# Nanobody replacements against a Reyranella STAS/SEC14 domain-containing protein

Target sequence, possibly one domain of the protein: MLYWIIDSRKRLVTHTAEGELTRGDLTAYFDAVTAADAWSWRKLFDARKARPTMTAEDLMAIGVRIRAQHARGVAGPIAIVLPEVESDTFTRLLGFIAVADRPMRVFKTLDPARQWIETT

Starting nanobody (VHH): QVQLVESGGGSVQAGGSLRLSCAASGRTGRSLGMAWFRQAPGKERENVAVIFGSGGSTYYAESVKGRFTISRDNAKNTVYLQMNSLKPEDTAVYYCAANFLSRTGDSWIVSPRYWGQGTQVTVSS

Predicted starting complex, target first:
Amino acid sequence: MLYWIIDSRKRLVTHTAEGELTRGDLTAYFDAVTAADAWSWRKLFDARKARPTMTAEDLMAIGVRIRAQHARGVAGPIAIVLPEVESDTFTRLLGFIAVADRPMRVFKTLDPARQWIETT
Amino acid sequence: QVQLVESGGGSVQAGGSLRLSCAASGRTGRSLGMAWFRQAPGKERENVAVIFGSGGSTYYAESVKGRFTISRDNAKNTVYLQMNSLKPEDTAVYYCAANFLSRTGDSWIVSPRYWGQGTQVTVSS
Repeated sequence: MLYWIIDSRKRLVTHTAEGELTRGDLTAYFDAVTAADAWSWRKLFDARKARPTMTAEDLMAIGVRIRAQHARGVAGPIAIVLPEVESDTFTRLLGFIAVADRPMRVFKTLDPARQWIETT
Repeated sequence: QVQLVESGGGSVQAGGSLRLSCAASGRTGRSLGMAWFRQAPGKERENVAVIFGSGGSTYYAESVKGRFTISRDNAKNTVYLQMNSLKPEDTAVYYCAANFLSRTGDSWIVSPRYWGQGTQVTVSS
């Protein structure tokens, strides 16, 4: 499950994964951010409770979507909080997120991630 | 200050094989993974293969699956692309790419993507 808040006043998109994280969850998220014209906004991804279930094919499709959108307009900076339970699938997802050349940091805990992204 | 240098490109006939190398030098740090991309004339650069730093897992574009193999020599900071059963549509400039992690306290900065200068692969009918 993935849910998000698009905050126009802060120009900040916060998205949180809890439990199973699928390609469909990320596709719906990308569609919402695109519809809100917020692709260039700062992003905070809280994945602490995420359990990603994406296949290699899903991950490539996600990477293609990110690169295509970045070519149309530069993606905003992203802070990512790692899953508490180690996940090889999430580590692979990080590699596809990184294909968009934008400021990107990875954190173990939420507070420093929020501090960094809100001052970027 | 990371340099990526590709080598091993050249001309071959359809059905032939080539092996590309990409050596990383400089202050590399830990890699998220290394990838091969290609760009044919008049086309967008596309991802061909990825090898992840953790576990050595691989990914291939559908157009090359079963024909190309990506591999890595961690001791040499070098990634390879073995290209078999080459087709004229594989003709492109091949680039290697990587992102690296720099530790800062309890977080990591992800570098911008580094790119090599590219190596030409030409497959004739």

The site spans target helices around Met60 and Phe96, a strand from Met104 to Phe107, and neighbouring loops. The binder's CDR2 faces the helices, while CDR3 pairs with the strand through backbone hydrogen bonds. Numbering is sequential along each chain, without an antibody scheme.

All structures and binding changes here are computational predictions, not observations. Each round modifies the best design so far, called the template, and is compared with it.

## Round 1: S57T, Y59D

In CDR2, Ser57 hydrogen-bonds to target Arg92, and Tyr59 rests against target Met60. The variant ranks far worse and has no reliable pose. A charged aspartate may be a poor substitute for a ring beside methionine, although neither replacement is tested alone. The starting design remains the template.

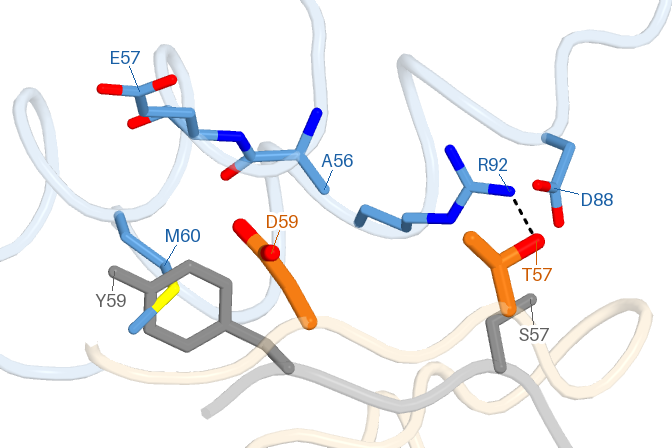
Y59D and S57T, with old side chains gray, new ones orange, and target Ala56, Glu57, Met60, Asp88 and Arg92 blue. Here and below, any dashes link polar atoms that lie close in one sampled model; a bond that most other predictions lack is treated as absent in the text.

## Round 2: W108Y, P112R

Binder Trp108 pairs its backbone with target Val106 and leans on target Val106 and Lys108. Binder Pro112 grazes target Asp101. Together, the replacements are predicted to improve binding, and both enter the template.

Tyr108 keeps the backbone bond, contacts target Val85 and hydrogen-bonds to target Glu86, which binder Arg30 now also meets. Arg112 stays peripheral. Tyrosine's mix of ring and hydroxyl plausibly suits this partly nonpolar, partly acidic loop, though its contribution is not isolated.

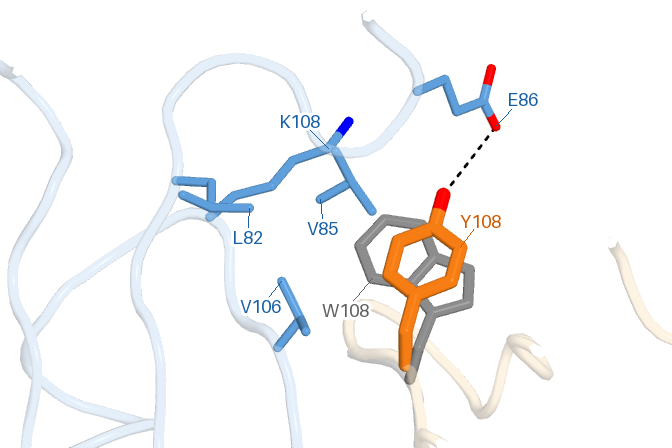
W108Y among target Val85, Glu86, Val106 and Lys108.

## Round 3: G53Q, T58S, R112S

Binder Gly53, Thr58 and Arg112 only brush target Thr91, Ala56 and Asp101, respectively. This combination ranks far lower and is dropped. It cannot be placed with confidence, and such light contacts do not explain why. Perhaps CDR2 needs glycine's small size or backbone freedom.

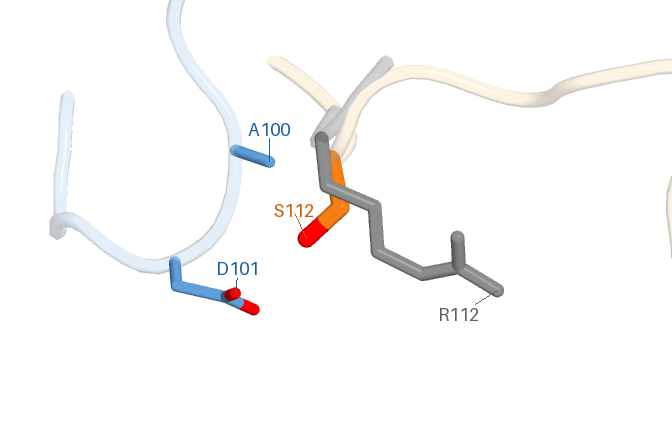
R112S beside target Ala100 and Asp101.

## Round 4: L32I, F52L, G55E

Binder Leu32 sits against target Thr91, Leu94 and Gly95, and binder Phe52 against target Arg92 and Phe96. The backbone of binder Gly55 hydrogen-bonds to target Asp88. The set is predicted to impair binding, so the template stands.

Those contacts all persist, and others appear, including binder Phe37 against target Arg67. However, Glu55 brings a negative charge close to target Asp88, and repulsion may outweigh the gains.

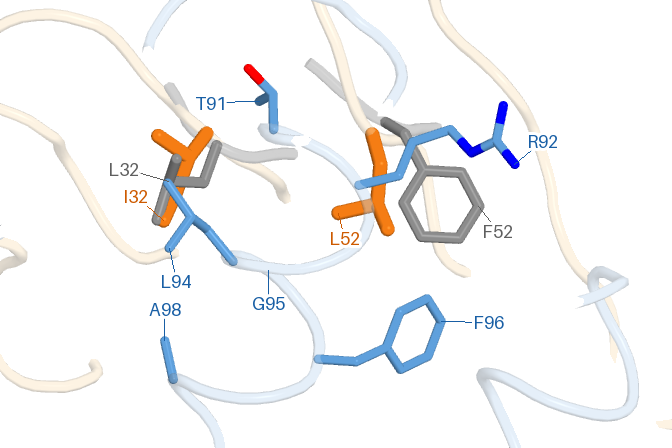
L32I and F52L with target Thr91, Arg92, Leu94, Gly95 and Phe96.

## Round 5: V50Y, S57H, Y108D

In the template, Val50 skims target Met60, Ser57 now hydrogen-bonds to target Asp88, and Tyr108 engages target Val85, Glu86 and Val106. The result ranks worse and is set aside.

The binder docks differently: its Tyr50 meets target Val99, its His57 grazes target Met60, and its Asp108 contacts target Pro112 and pairs backbones with target Lys108. Aspartate may be unwelcome near target Glu86, but the shifted pose obscures individual effects.

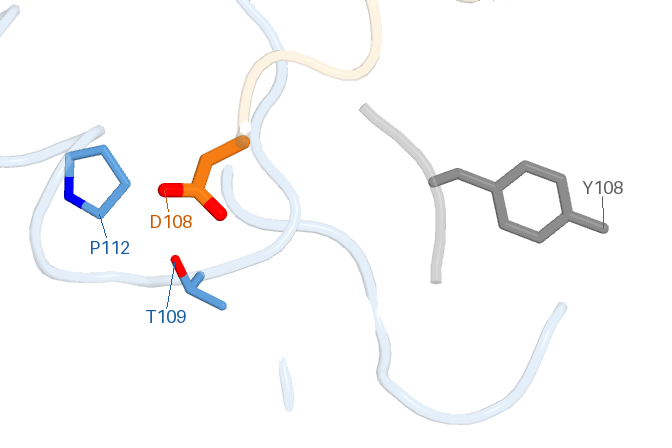
Y108D near target Thr109 and Pro112, with the template laid onto the variant's pose.

## Round 6: S57Y, Y108Q, V110L

Binder Ser57 bonds to target Asp88, while binder Tyr108 and Val110 pair with the backbones of target Val106 and Met104. Replacing all three is predicted to diminish binding sharply, and none is kept. No dependable pose emerges. Although strand pairing uses backbone atoms, it probably relies on side chains that fit alongside it.

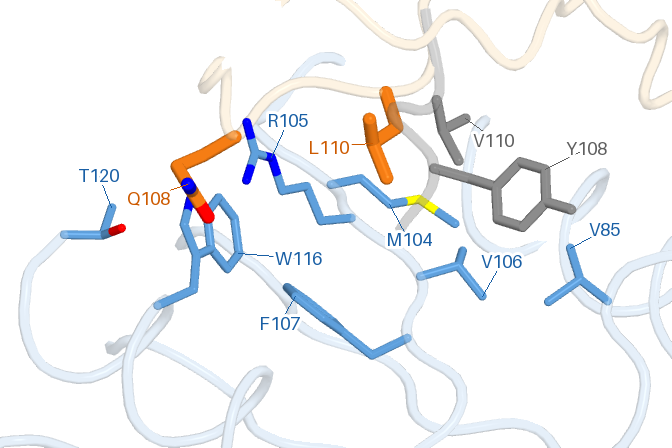
Y108Q and V110L, laid onto the template's pose, with target Val85 and Met104 to Phe107.

## Round 7: G55A, L101F, V110W

Binder Gly55 bonds through its backbone to target Asp88, binder Leu101 lightly touches target Val85, and binder Val110 lies against target Met104. The variant ranks far lower, leaving the template unchanged. Its placement is uncertain. Every replacement adds bulk, so crowding is a reasonable guess.

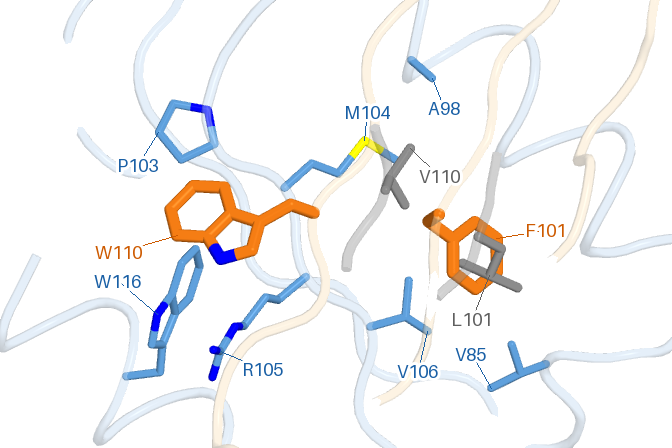
V110W and L101F, laid onto the template's pose, near target Val85, Ala98, Met104 and Val106.

## Round 8: F52L, S57T

The ring of binder Phe52 contacts target Arg92 and Phe96, and binder Ser57 bonds to target Asp88. This pair ranks far worse and is discarded, with no trustworthy pose. Losing the ring may weaken helix packing, yet Leu52 holds those contacts in round 4, so the accompanying changes seem to matter.

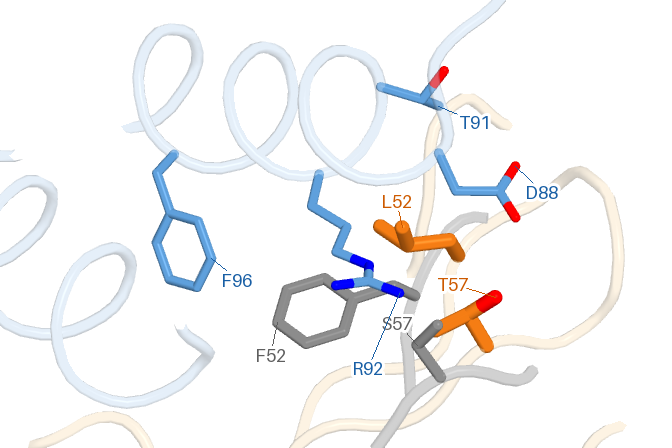
F52L and S57T facing target Asp88, Thr91, Arg92 and Phe96.

## Round 9: R30M, Y108K, V110A

Target Glu86 takes a salt bridge from binder Arg30 and a hydrogen bond from binder Tyr108, while binder Val110 adjoins target Met104. The replacements are predicted to impair binding severely and are not retained. No convincing complex forms, possibly because both partners of Glu86 change while alanine offers less packing along the strand.

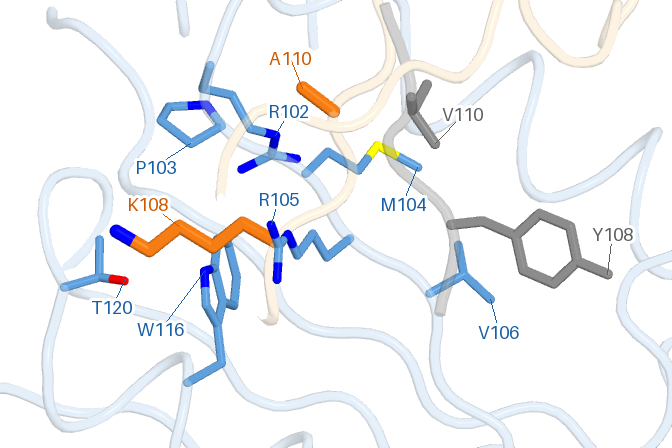
Y108K and V110A, laid onto the template's pose, along target Arg102 to Val106.

## Round 10: L32T, S57G, I109M

Binder Leu32 covers target Thr91, Leu94 and Gly95. Binder Ser57 bonds to target Asp88, and binder Ile109 leans on target Arg105. Against the template, which stays, this design ranks far lower. Its pose is unresolved. The smaller, polar threonine may cover the helix poorly, though the other replacements could matter as much.

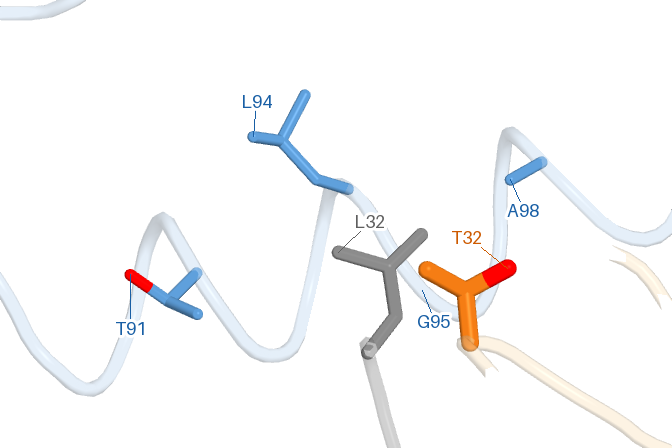
L32T beside target Thr91, Leu94, Gly95 and Ala98.

## Round 11: V50K, F52W

Binder Val50 just reaches target Met60, and binder Phe52 rests on target Arg92 and Phe96. The pair is predicted to diminish binding greatly and is left behind.

Trp52 keeps the same partners, Lys50 grazes target Gly95 and Phe96, and binder Arg113 gains contact with target Val99. Lost contacts hardly explain the drop. A lysine charge in nonpolar surroundings, or the larger ring, may be costly.

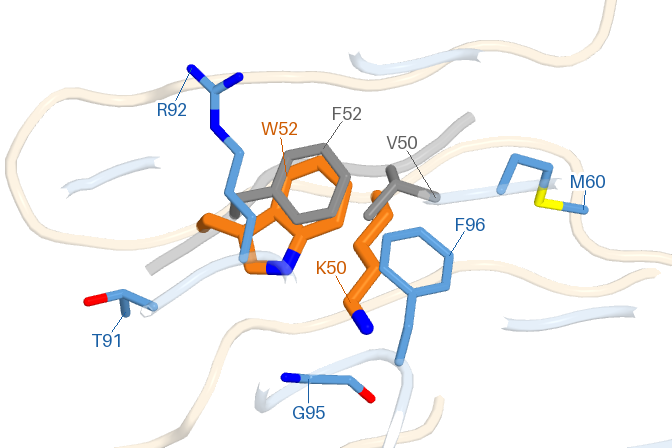
F52W and V50K among target Met60, Arg92, Gly95 and Phe96.

## Round 12: F52Y, Y59L, R112G

Binder Phe52 meets target Arg92 and Phe96, binder Tyr59 covers target Ala56 and Met60, and binder Arg112 brushes target Asp101. The variant ranks far worse, and the template holds. Without a credible pose, the cause is speculative: these helices may accommodate neither an extra hydroxyl at binder position 52 nor a missing ring at 59.

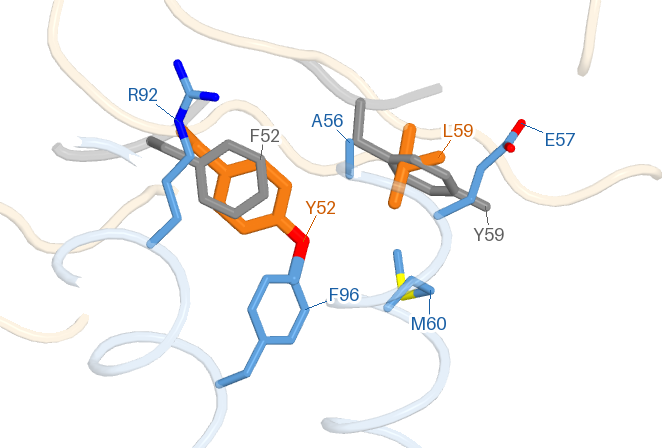
F52Y and Y59L with target Ala56, Met60, Arg92 and Phe96.

## Round 13: S57T, T104E, R113E

Binder Ser57 bonds to target Asp88, and binder Thr104 skims target Arg105. Binder Arg113 makes a backbone hydrogen bond to target Asp101 but sits near target Arg67, another positive charge. This set ranks higher and becomes the template.

Glu104 forms a salt bridge with target Arg105, and Glu113 with target Arg67. Thr57 gives up the hydrogen bond and only grazes target Ala56 and Arg92. Charge matching is the likely benefit. S57T also appears in rounds 1 and 8, so it may merely be tolerated here.

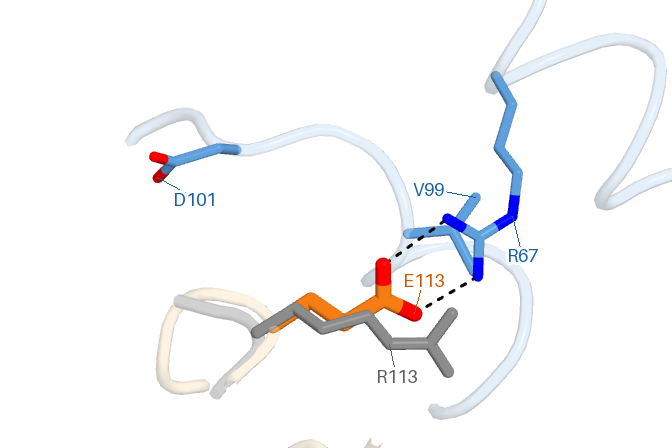
R113E with target Arg67, Val99 and Asp101.

## Round 14: Y59F, N99T

Binder Tyr59 lies across target Ala56, Glu57 and Met60. Binder Asn99 contacts target Ala98 and hydrogen-bonds to its backbone. These replacements are predicted to impair binding substantially, and neither is adopted.

Phe59 contacts target Met60 and Phe96, while Thr99 scarcely reaches Ala98. Binder Phe52 loses target Ala56, and binder Gly55 loses its bond to target Asp88, although binder Arg112 gains a salt bridge with target Asp101. The tyrosine hydroxyl, the asparagine amide or both may help seat the loops.

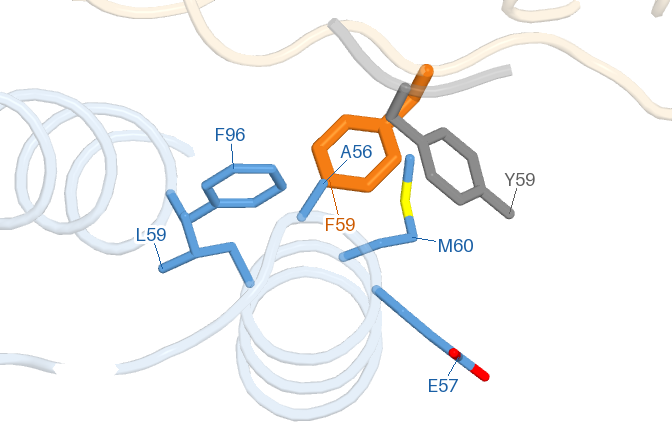
Y59F among target Ala56, Glu57, Met60 and Phe96.

## Round 15: S31P, S107Y, I109T

Binder Ser31 has no persistent target contact, while binder Ser107 and Ile109 rest on target Phe107 and Arg105, respectively. The combination is predicted to boost binding, and all three replacements carry forward.

Tyr107 spans target Arg105 and Phe107, while Thr109 only brushes target Met104 and Arg105. Pro31 makes no lasting contact, but binder Ser54 gains hydrogen bonds to target Asp88 and Thr91. The new ring may take over packing from isoleucine, and proline may stiffen CDR1, though their shares cannot be separated.

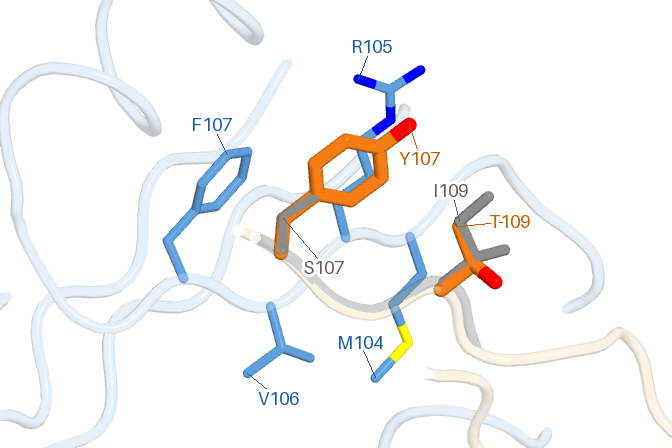
S107Y and I109T along target Met104, Arg105, Val106 and Phe107.

## The final design

The best design carries S31P, S57T, T104E, S107Y, W108Y, I109T, P112R and R113E. It ranks far better than the start, and its interface is predicted with confidence.

Final sequence: QVQLVESGGGSVQAGGSLRLSCAASGRTGRPLGMAWFRQAPGKERENVAVIFGSGGTTYYAESVKGRFTISRDNAKNTVYLQMNSLKPEDTAVYYCAANFLSREGDYYTVSREYWGQGTQVTVSS

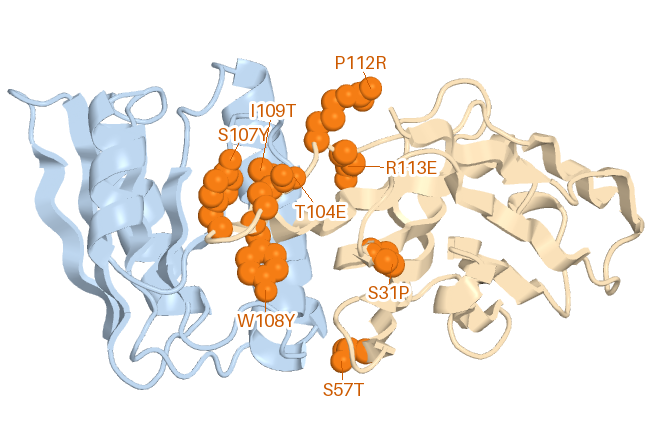
The whole final complex, with the target pale blue, the binder pale orange and side chains that differ from the start as orange spheres.

## What this target wants from a binder

Because replacements always come in groups, preferences at single positions are inferences. Along the target strand, the predictions favor backbone pairing through binder positions 108 and 110, with tyrosine at 108 reaching target Val85 and Glu86, and a compact valine at 110. An aromatic ring at binder position 107 suits target Arg105 and Phe107.

Against the helices, they favor keeping the binder's nonpolar Leu32 and Val50, its aromatic Phe52 and Tyr59, and the amide of its Asn99. Small residues at binder positions 54 and 55 supply hydrogen bonds to target Asp88. Around this core, they favor opposite charges: binder Arg30, Lys65 and Glu113 pair with target Glu86, Glu57 and Arg67. Binder Glu104 can bridge to target Arg105, though that pairing is not evident in the final interface.

The predictions disfavor designs that put acidic side chains beside target Glu86 or Asp88, add charge at binder positions 50 or 59, resize binder Val110, or alter the rings of binder Phe52 and Tyr59, even conservatively.